# Reshaping a minibinder against a DUF721 protein

The surface this binder covers, on a DUF721 domain-containing protein from Bacteroidota, is mostly helical, with aromatic and aliphatic side chains interspersed with polar ones. Every structure and binding outcome here comes from computation, and nothing has been measured.

Target: MNEFSRTNEKKISQVFHELLRAYGISRQYDEYRLKSEWENVVGKSIAEQTLSLVIEKEVLFVKLKSPSLRQELAYAKTRLMNALNKSVGKELIREIVFN

Starting binder, 87 residues: MTKEERIKFLRKFIIEVIRVLAAIKGGKPGPPEPEILEIIESSDSDDELKKKLKKLAKEAEKEKNPEGKFDILLKILDELFKELDKQ

Predicted starting complex, target first:
């Protein structure tokens, strides 16, 4: 007896992720996605105080306007890292550094 | 546009965006690729996605910095993946 699998059609985007890997742009796309989730993870107020987001060697460097905000976010470092990595479905970053 | 026609359109569009991204990463100099705008304009739909994609495609055409153009095209690609996953 043949059964329909309604999830097979929903994996079409997954095939294109393999194409991204073949062209060598998968990392750049994943880094874009991780950085694009920053506002969702920290909220609009903190995002507006964020000067830059740069990923180097699996480290996310976050530059913030306020020294007190840097210290406040440092207490949430592990939670932020886990939320950001979850958004891309892999452990893209292993550390966050606040500057 | 039927669901099947929309999925077929999105697949073709995604492939073209990936080809442009790959060309930029490979450092190939060449004329701007207006094909993305032509693909957007060929859609019969007049929804918010088309308006957003058209705006982004025009920004990418104006962008002279290859890294900046690459980033805008990544945003277009992400929007297309999101739309495809809704189908």

The binder's first helix lies against target Phe16, Leu19, Leu20, Tyr23 and Ile25, while its fourth spans target Ile12 to Tyr32. Each round makes replacements in the best design so far. Residues belong to the binder unless marked as the target's.

## Round 1: Proline in place of Asp44, tyrosine in place of Phe81

Asp44 sits in a loop without lasting target contact. Phe81, on the fourth helix, touches target Phe16, His17, Leu20 and Tyr29. For this variant, the predicted strength of binding grows.

Tyr81 settles against target Ser13 and Phe16, and Pro44 stays off the interface. The hydroxyl may suit these partly polar surroundings, or proline may stiffen the loop. Both replacements carry forward.

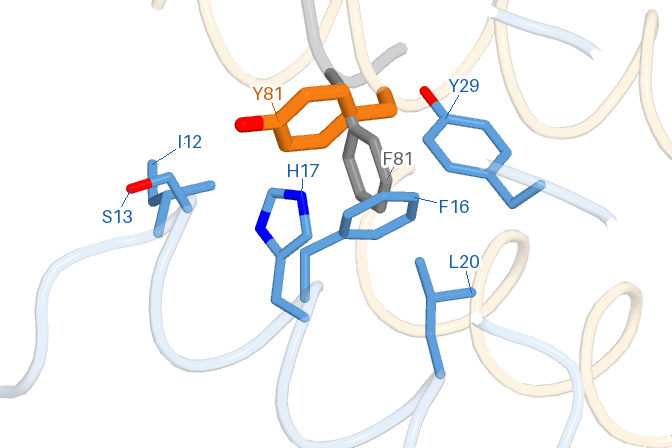
Tyrosine (orange) in place of Phe81 (gray), with target residues including Ser13, Phe16 and Tyr29 in blue. In every panel, a dashed line is a polar contact in that particular model; the text counts only contacts that most of the models share.

## Round 2: Aspartate in place of Ile18, leucine in place of Tyr81

Ile18, on the first helix, nestles among target Leu19, Leu20, Tyr23 and Ile25, while Tyr81 meets target Ser13 and Phe16. Here's the takeaway: predicted binding deteriorates sharply.

The binder shifts, with Asp18 keeping only target Tyr23 and Leu81 adding target Ile12. Burying a charge among hydrophobic side chains is probably costly, though losing the ring may also matter.

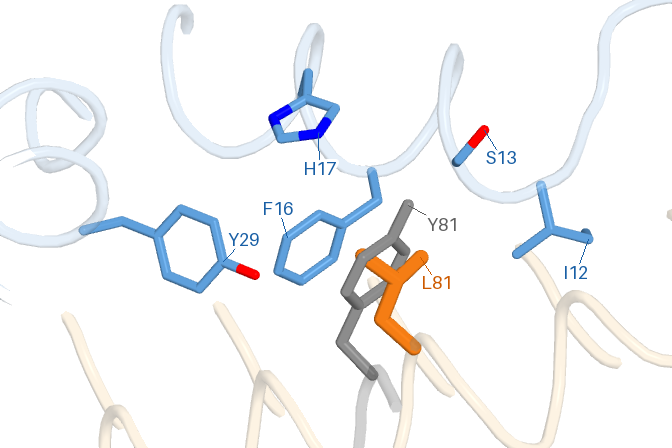
Leucine in place of Tyr81, near target Ile12, Ser13 and Phe16.

## Round 3: Asparagine in place of Leu74, alanine in place of Leu77

On the fourth helix, Leu74 touches target Gln28, Tyr29 and Tyr32, and Leu77 touches target Phe16. Relative to the best design so far, the pair is predicted to be highly detrimental to binding.

Asn74 retains only target Tyr32, and Ala77 just grazes target Phe16. Trading two leucines for a polar side chain and a tiny one likely removes too much hydrophobic packing.

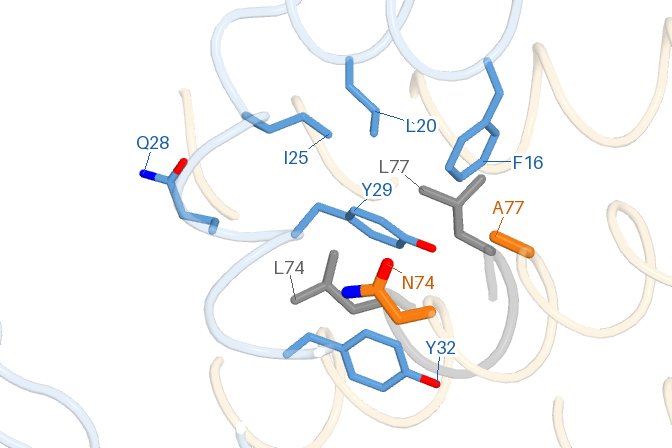
Asparagine and alanine in place of Leu74 and Leu77, near target Phe16 and Tyr32.

## Round 4: Methionine in place of Phe70, glutamine in place of Lys82

Also on the fourth helix, Phe70 rests against target Gln28, while Lys82 has no regular partner. These replacements strengthen the modelled association with the target.

Met70 keeps the same contact, and Gln82 brushes target Tyr29 and Arg33. Flexible methionine may fit more easily than a rigid ring, but such similar contacts leave the cause unclear. Both replacements carry forward.

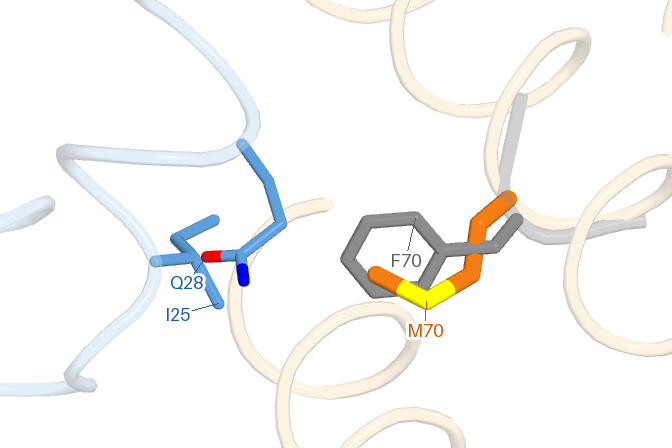
Methionine in place of Phe70, beside target Ile25 and Gln28.

## Round 5: Valine in place of Lys75, tryptophan in place of Asp78

Both fourth-helix residues touch target Tyr32. Asp78 also forms a hydrogen bond with target Tyr29 and a salt bridge with target Arg33. The computed result is a loss in affinity.

Val75 and Trp78 keep these neighbors, but both polar interactions disappear. A bulky ring probably cannot make up for them, and valine, a poor helix former, may contribute.

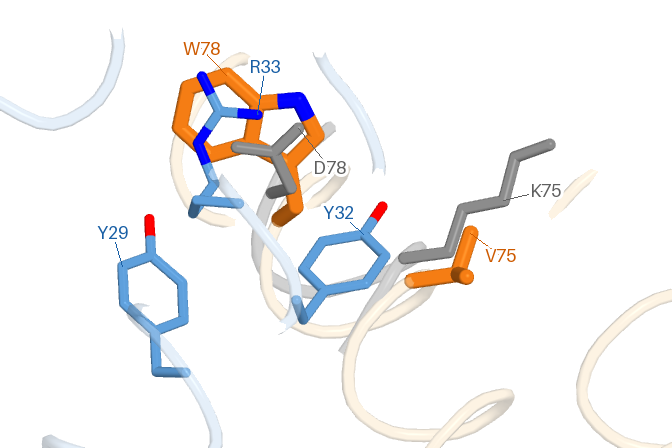
Valine and tryptophan in place of Lys75 and Asp78, with target Tyr29, Tyr32 and Arg33.

## Round 6: Phenylalanine in place of Ile14, threonine in place of Met70

Ile14, on the first helix, contacts target Phe16, and Met70 contacts target Gln28. For this variant, the predicted strength of binding shrinks greatly.

Phe14 reaches target Leu19 as well, whereas Thr70 loses steady contact. The ring may crowd the interface, threonine may be too short, or both.

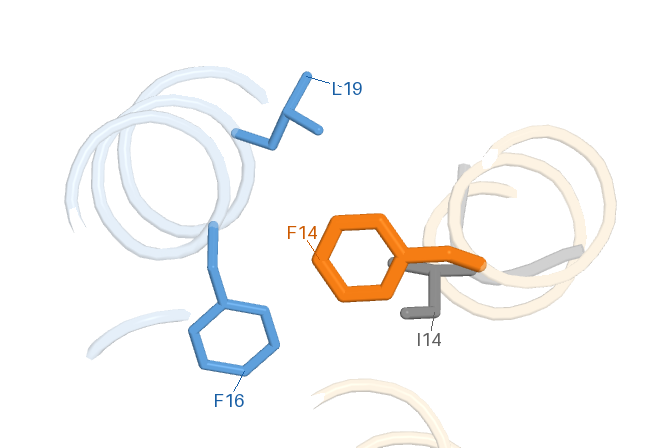
Phenylalanine in place of Ile14, beside target Phe16 and Leu19.

## Round 7: Lysine in place of both Arg19 and Gly26

On the first helix, Arg19 leans on target Tyr23, and Gly26 has no consistent target contact. The takeaway is that predicted binding holds steady.

Lys19 meets the same ring, probably because it also has a long hydrocarbon stem, and Lys26 finds no partner. Neither is kept.

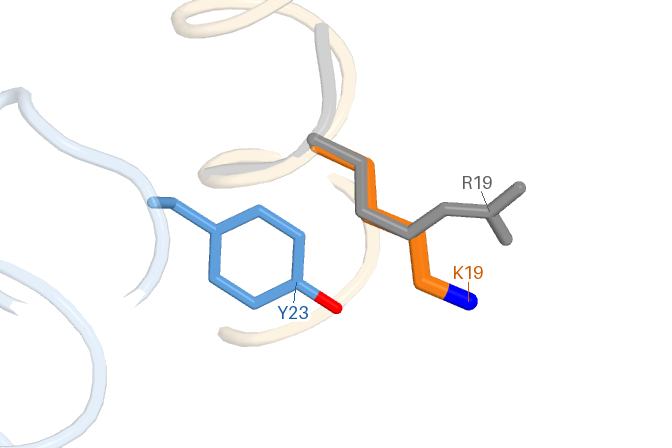
Lysine in place of Arg19, beside target Tyr23.

## Round 8: Leucine in place of Met70, isoleucine in place of Tyr81

Met70 touches target Gln28, and Tyr81 covers target Ser13 and Phe16. This combination is expected to be very harmful to binding.

Leu70 scarcely reaches its partner, and Ile81 switches to target Tyr29. Leu77 also loses target Phe16, and Asp78 its salt bridge. The branched side chains may fit differently enough to unsettle the fourth helix.

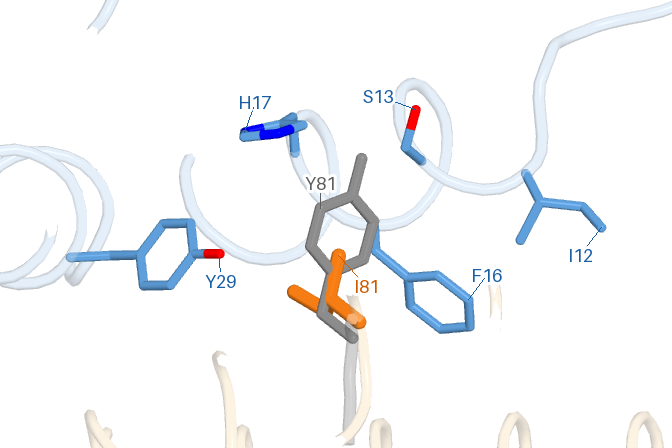
Isoleucine in place of Tyr81, with target Ser13, Phe16 and Tyr29.

## Round 9: Valine in place of Pro31, glutamate in place of Asp85

Neither Pro31, in a loop, nor Asp85, on the fourth helix, holds a steady target contact in the best design so far. The replacements leave the modelled association essentially unaltered.

Val31 stays off the target and Glu85 only skims target Ser13, suggesting that both are peripheral. Neither carries forward.

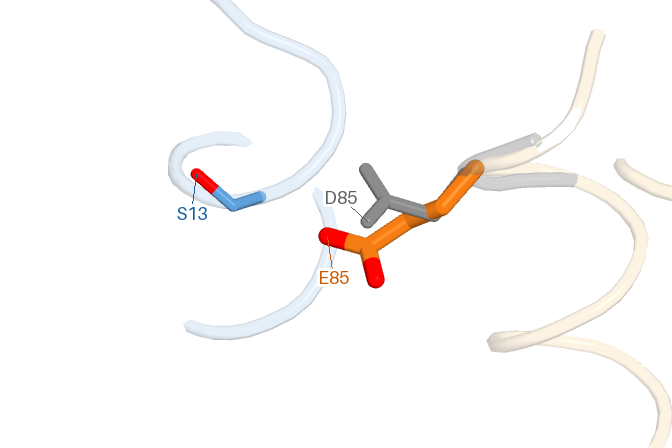
Glutamate in place of Asp85, near target Ser13.

## Round 10: Lysine in place of Arg19, glutamine in place of Asp71

Arg19 lies against target Tyr23, and Asp71, on the fourth helix, grazes target Tyr32. The prediction is no appreciable change in affinity.

Lys19 preserves the ring contact, while Gln71 lightly touches target Tyr32 and Lys35. Such glancing contacts probably add little, and the pair is set aside.

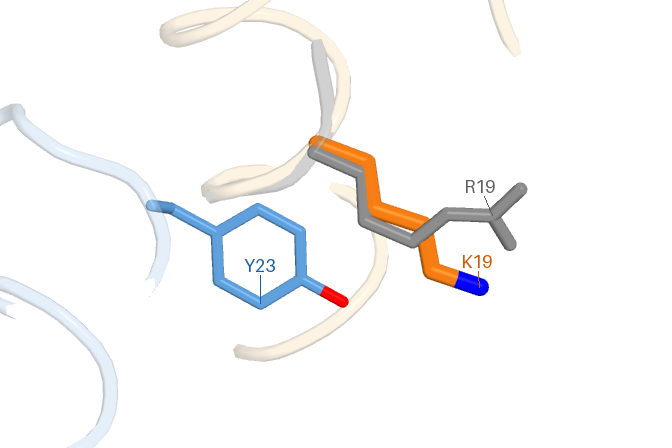
Lysine in place of Arg19, with target Tyr23.

## Round 11: Valine in place of Ile15, lysine in place of Arg19

Ile15, on the first helix, just reaches target Leu19, and Arg19 meets target Tyr23. For this variant, the predicted strength of binding persists.

Val15 now touches target Glu3, and Lys19 stays on the tyrosine. These conservative replacements seem to spare the main packing, but neither is adopted.

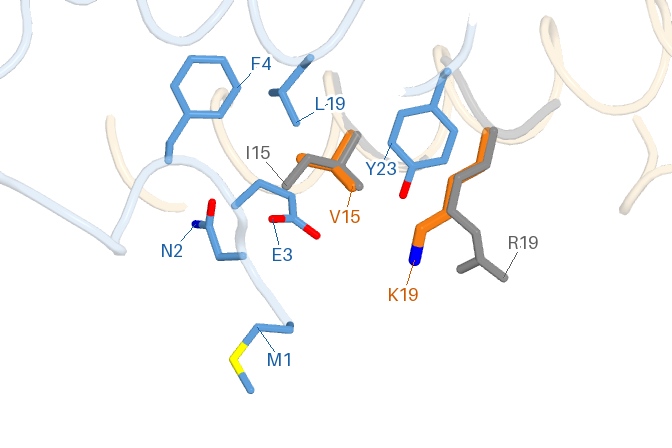
Valine and lysine in place of Ile15 and Arg19, near target Glu3, Leu19 and Tyr23.

## Round 12: Tyrosine in place of Ile15, phenylalanine in place of Ile18

Ile15 brushes target Leu19, while Ile18 sits among target Leu19, Leu20, Tyr23 and Ile25. Here's the takeaway: modelled binding deteriorates.

Tyr15 makes fuller contact with its partner, and Phe18 adds target Phe16. The added contacts do not explain the loss, though two large rings may strain the fit.

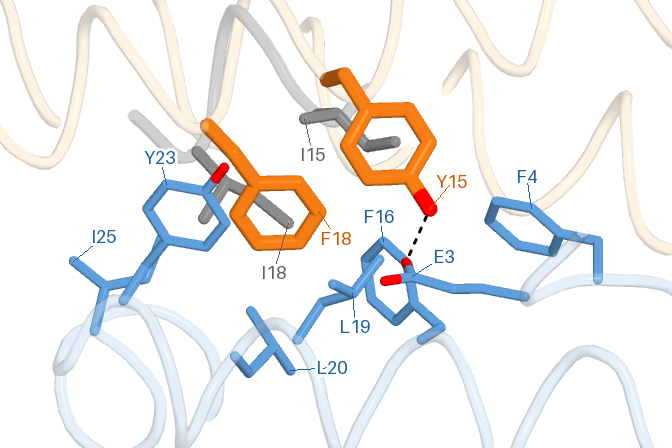
Tyrosine and phenylalanine in place of Ile15 and Ile18, near target Phe16, Leu19 and Tyr23.

## Round 13: Threonine in place of Ile18, methionine in place of Leu77

Ile18 occupies that same hydrophobic patch, and Leu77 touches target Phe16. Relative to the best design so far, the pair is predicted to be detrimental to binding.

Thr18 loses target Leu20, while Met77 spreads across target Phe16, Leu20, Ile25 and Tyr29. Smaller, polar threonine probably fills the patch poorly, although methionine could share the blame.

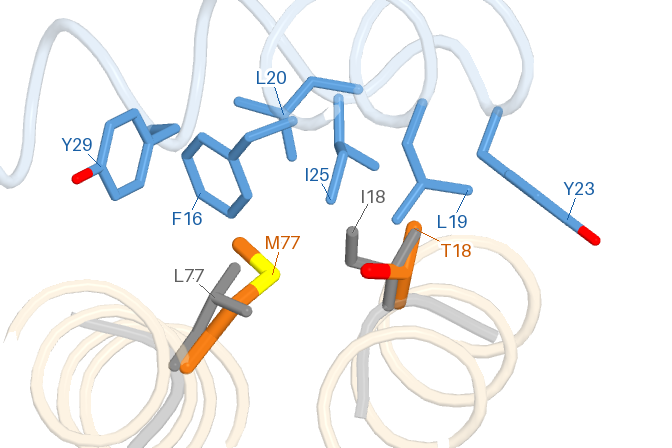
Threonine and methionine in place of Ile18 and Leu77, near target Phe16, Leu20 and Ile25.

## Round 14: Phenylalanine in place of Ile14, isoleucine in place of Leu21

Along the first helix, Ile14 meets target Phe16 and Leu21 meets target Ile25. These replacements greatly weaken the predicted association.

Phe14 adds target Phe4 and Leu19, and Ile21 keeps its partner, but Ile18 loses target Leu20. A second large drop involving Phe14 suggests crowding, though that replacement is never tested alone.

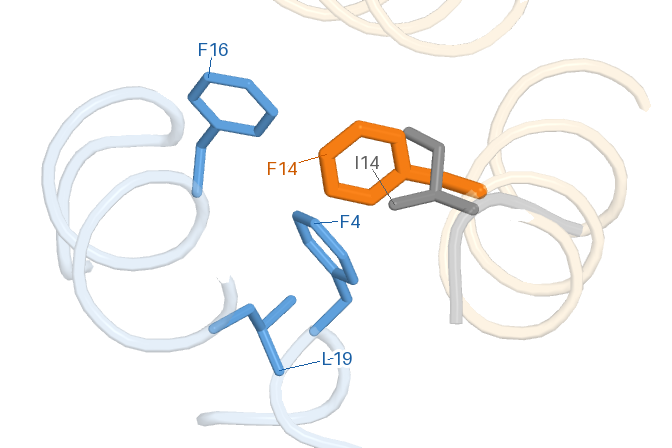
Phenylalanine in place of Ile14, with target Phe4, Phe16 and Leu19.

## Round 15: Phenylalanine in place of Leu74, arginine in place of Lys75

Leu74 contacts target Gln28, Tyr29 and Tyr32, and Lys75 shares the last of these. The computed result is no real change in affinity.

Phe74 adds target Ile25, and Arg75 stays on target Tyr32. This site appears to have room for a larger hydrophobic side chain, but the pair is not retained.

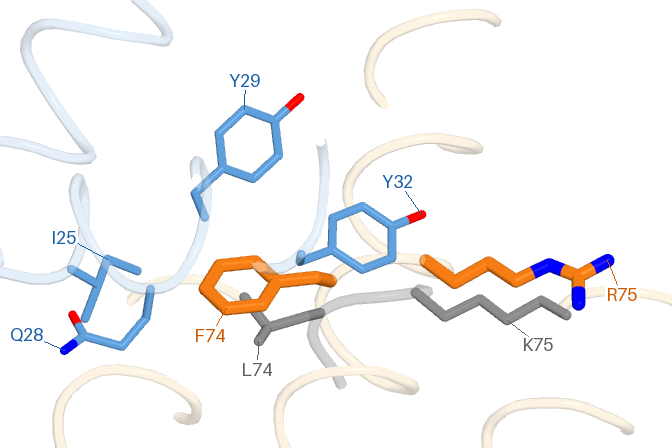
Phenylalanine and arginine in place of Leu74 and Lys75, near target Ile25 and Tyr32.

## Round 16: Arginine in place of Lys3, phenylalanine in place of Leu77

Lys3, early in the first helix, has no lasting target contact, while Leu77 rests on target Phe16. For this variant, the predicted strength of binding shrinks drastically.

The binder cannot be placed reliably, so there are no contacts to interpret. An oversized ring at position 77 is a plausible but unproven cause.

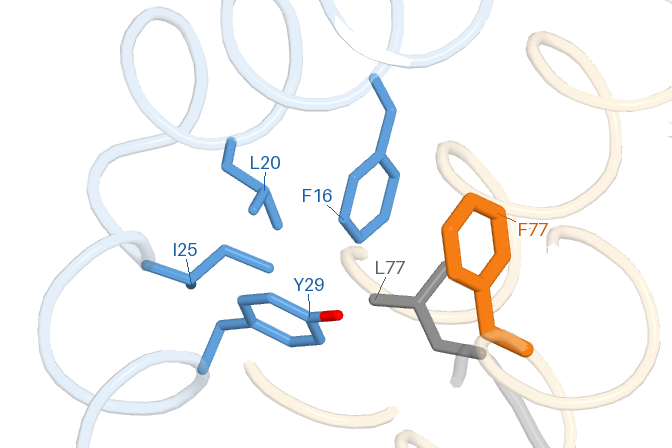
Phenylalanine in place of Leu77, with target Phe16, Leu20, Ile25 and Tyr29.

## Round 17: Lysine in place of Glu4, serine in place of Gln82

Glu4, on the first helix, lacks a steady target partner, and Gln82 skims target Tyr29 and Arg33. The takeaway is that predicted binding holds steady.

Neither new side chain engages the target consistently, suggesting that glutamine's light contacts are dispensable. Neither replacement is kept.

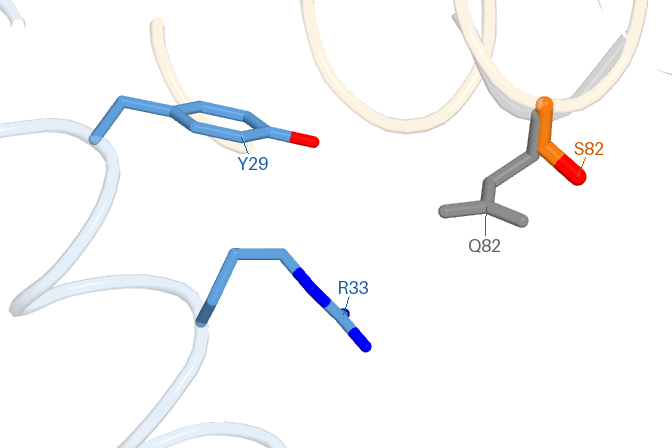
Serine in place of Gln82, with target Tyr29 and Arg33.

## The resulting design

The best design overall comes from round 4 and is predicted to bind better than the start. It carries proline in place of Asp44, methionine in place of Phe70, tyrosine in place of Phe81 and glutamine in place of Lys82.

Final binder: MTKEERIKFLRKFIIEVIRVLAAIKGGKPGPPEPEILEIIESSPSDDELKKKLKKLAKEAEKEKNPEGKMDILLKILDELYQELDKQ

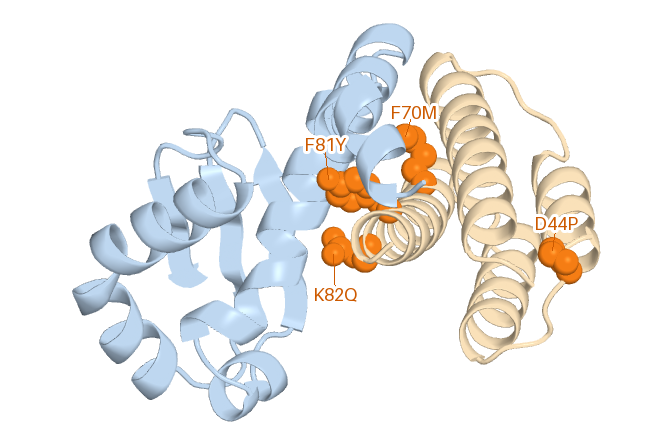
The final complex, with the target pale blue, the binder pale orange and side chains that differ from the start as orange spheres.

## What this target wants from a binder

Because replacements come in pairs, preferences at single positions are inferences. The predictions favor medium-sized aliphatic side chains over target Phe16, Leu19, Leu20, Tyr23 and Ile25, supplied by the binder's Ile14, Ile18, Leu21 and Leu77.

Around this core, they favor tyrosine at binder position 81 against target Ser13 and Phe16, methionine at 70 against target Gln28, and leucine or phenylalanine at 74. Aspartate at 78 supplies a polar anchor to target Tyr29 and Arg33. Position 19 accepts arginine or lysine against target Tyr23.

The predictions argue against aromatic rings at binder positions 14, 18, 77 and 78, polar side chains at 18 and 74, alanine or methionine at 77, and branched, nonaromatic side chains at 70 and 81. On this surface, matching size and polarity appears to matter more than adding contacts.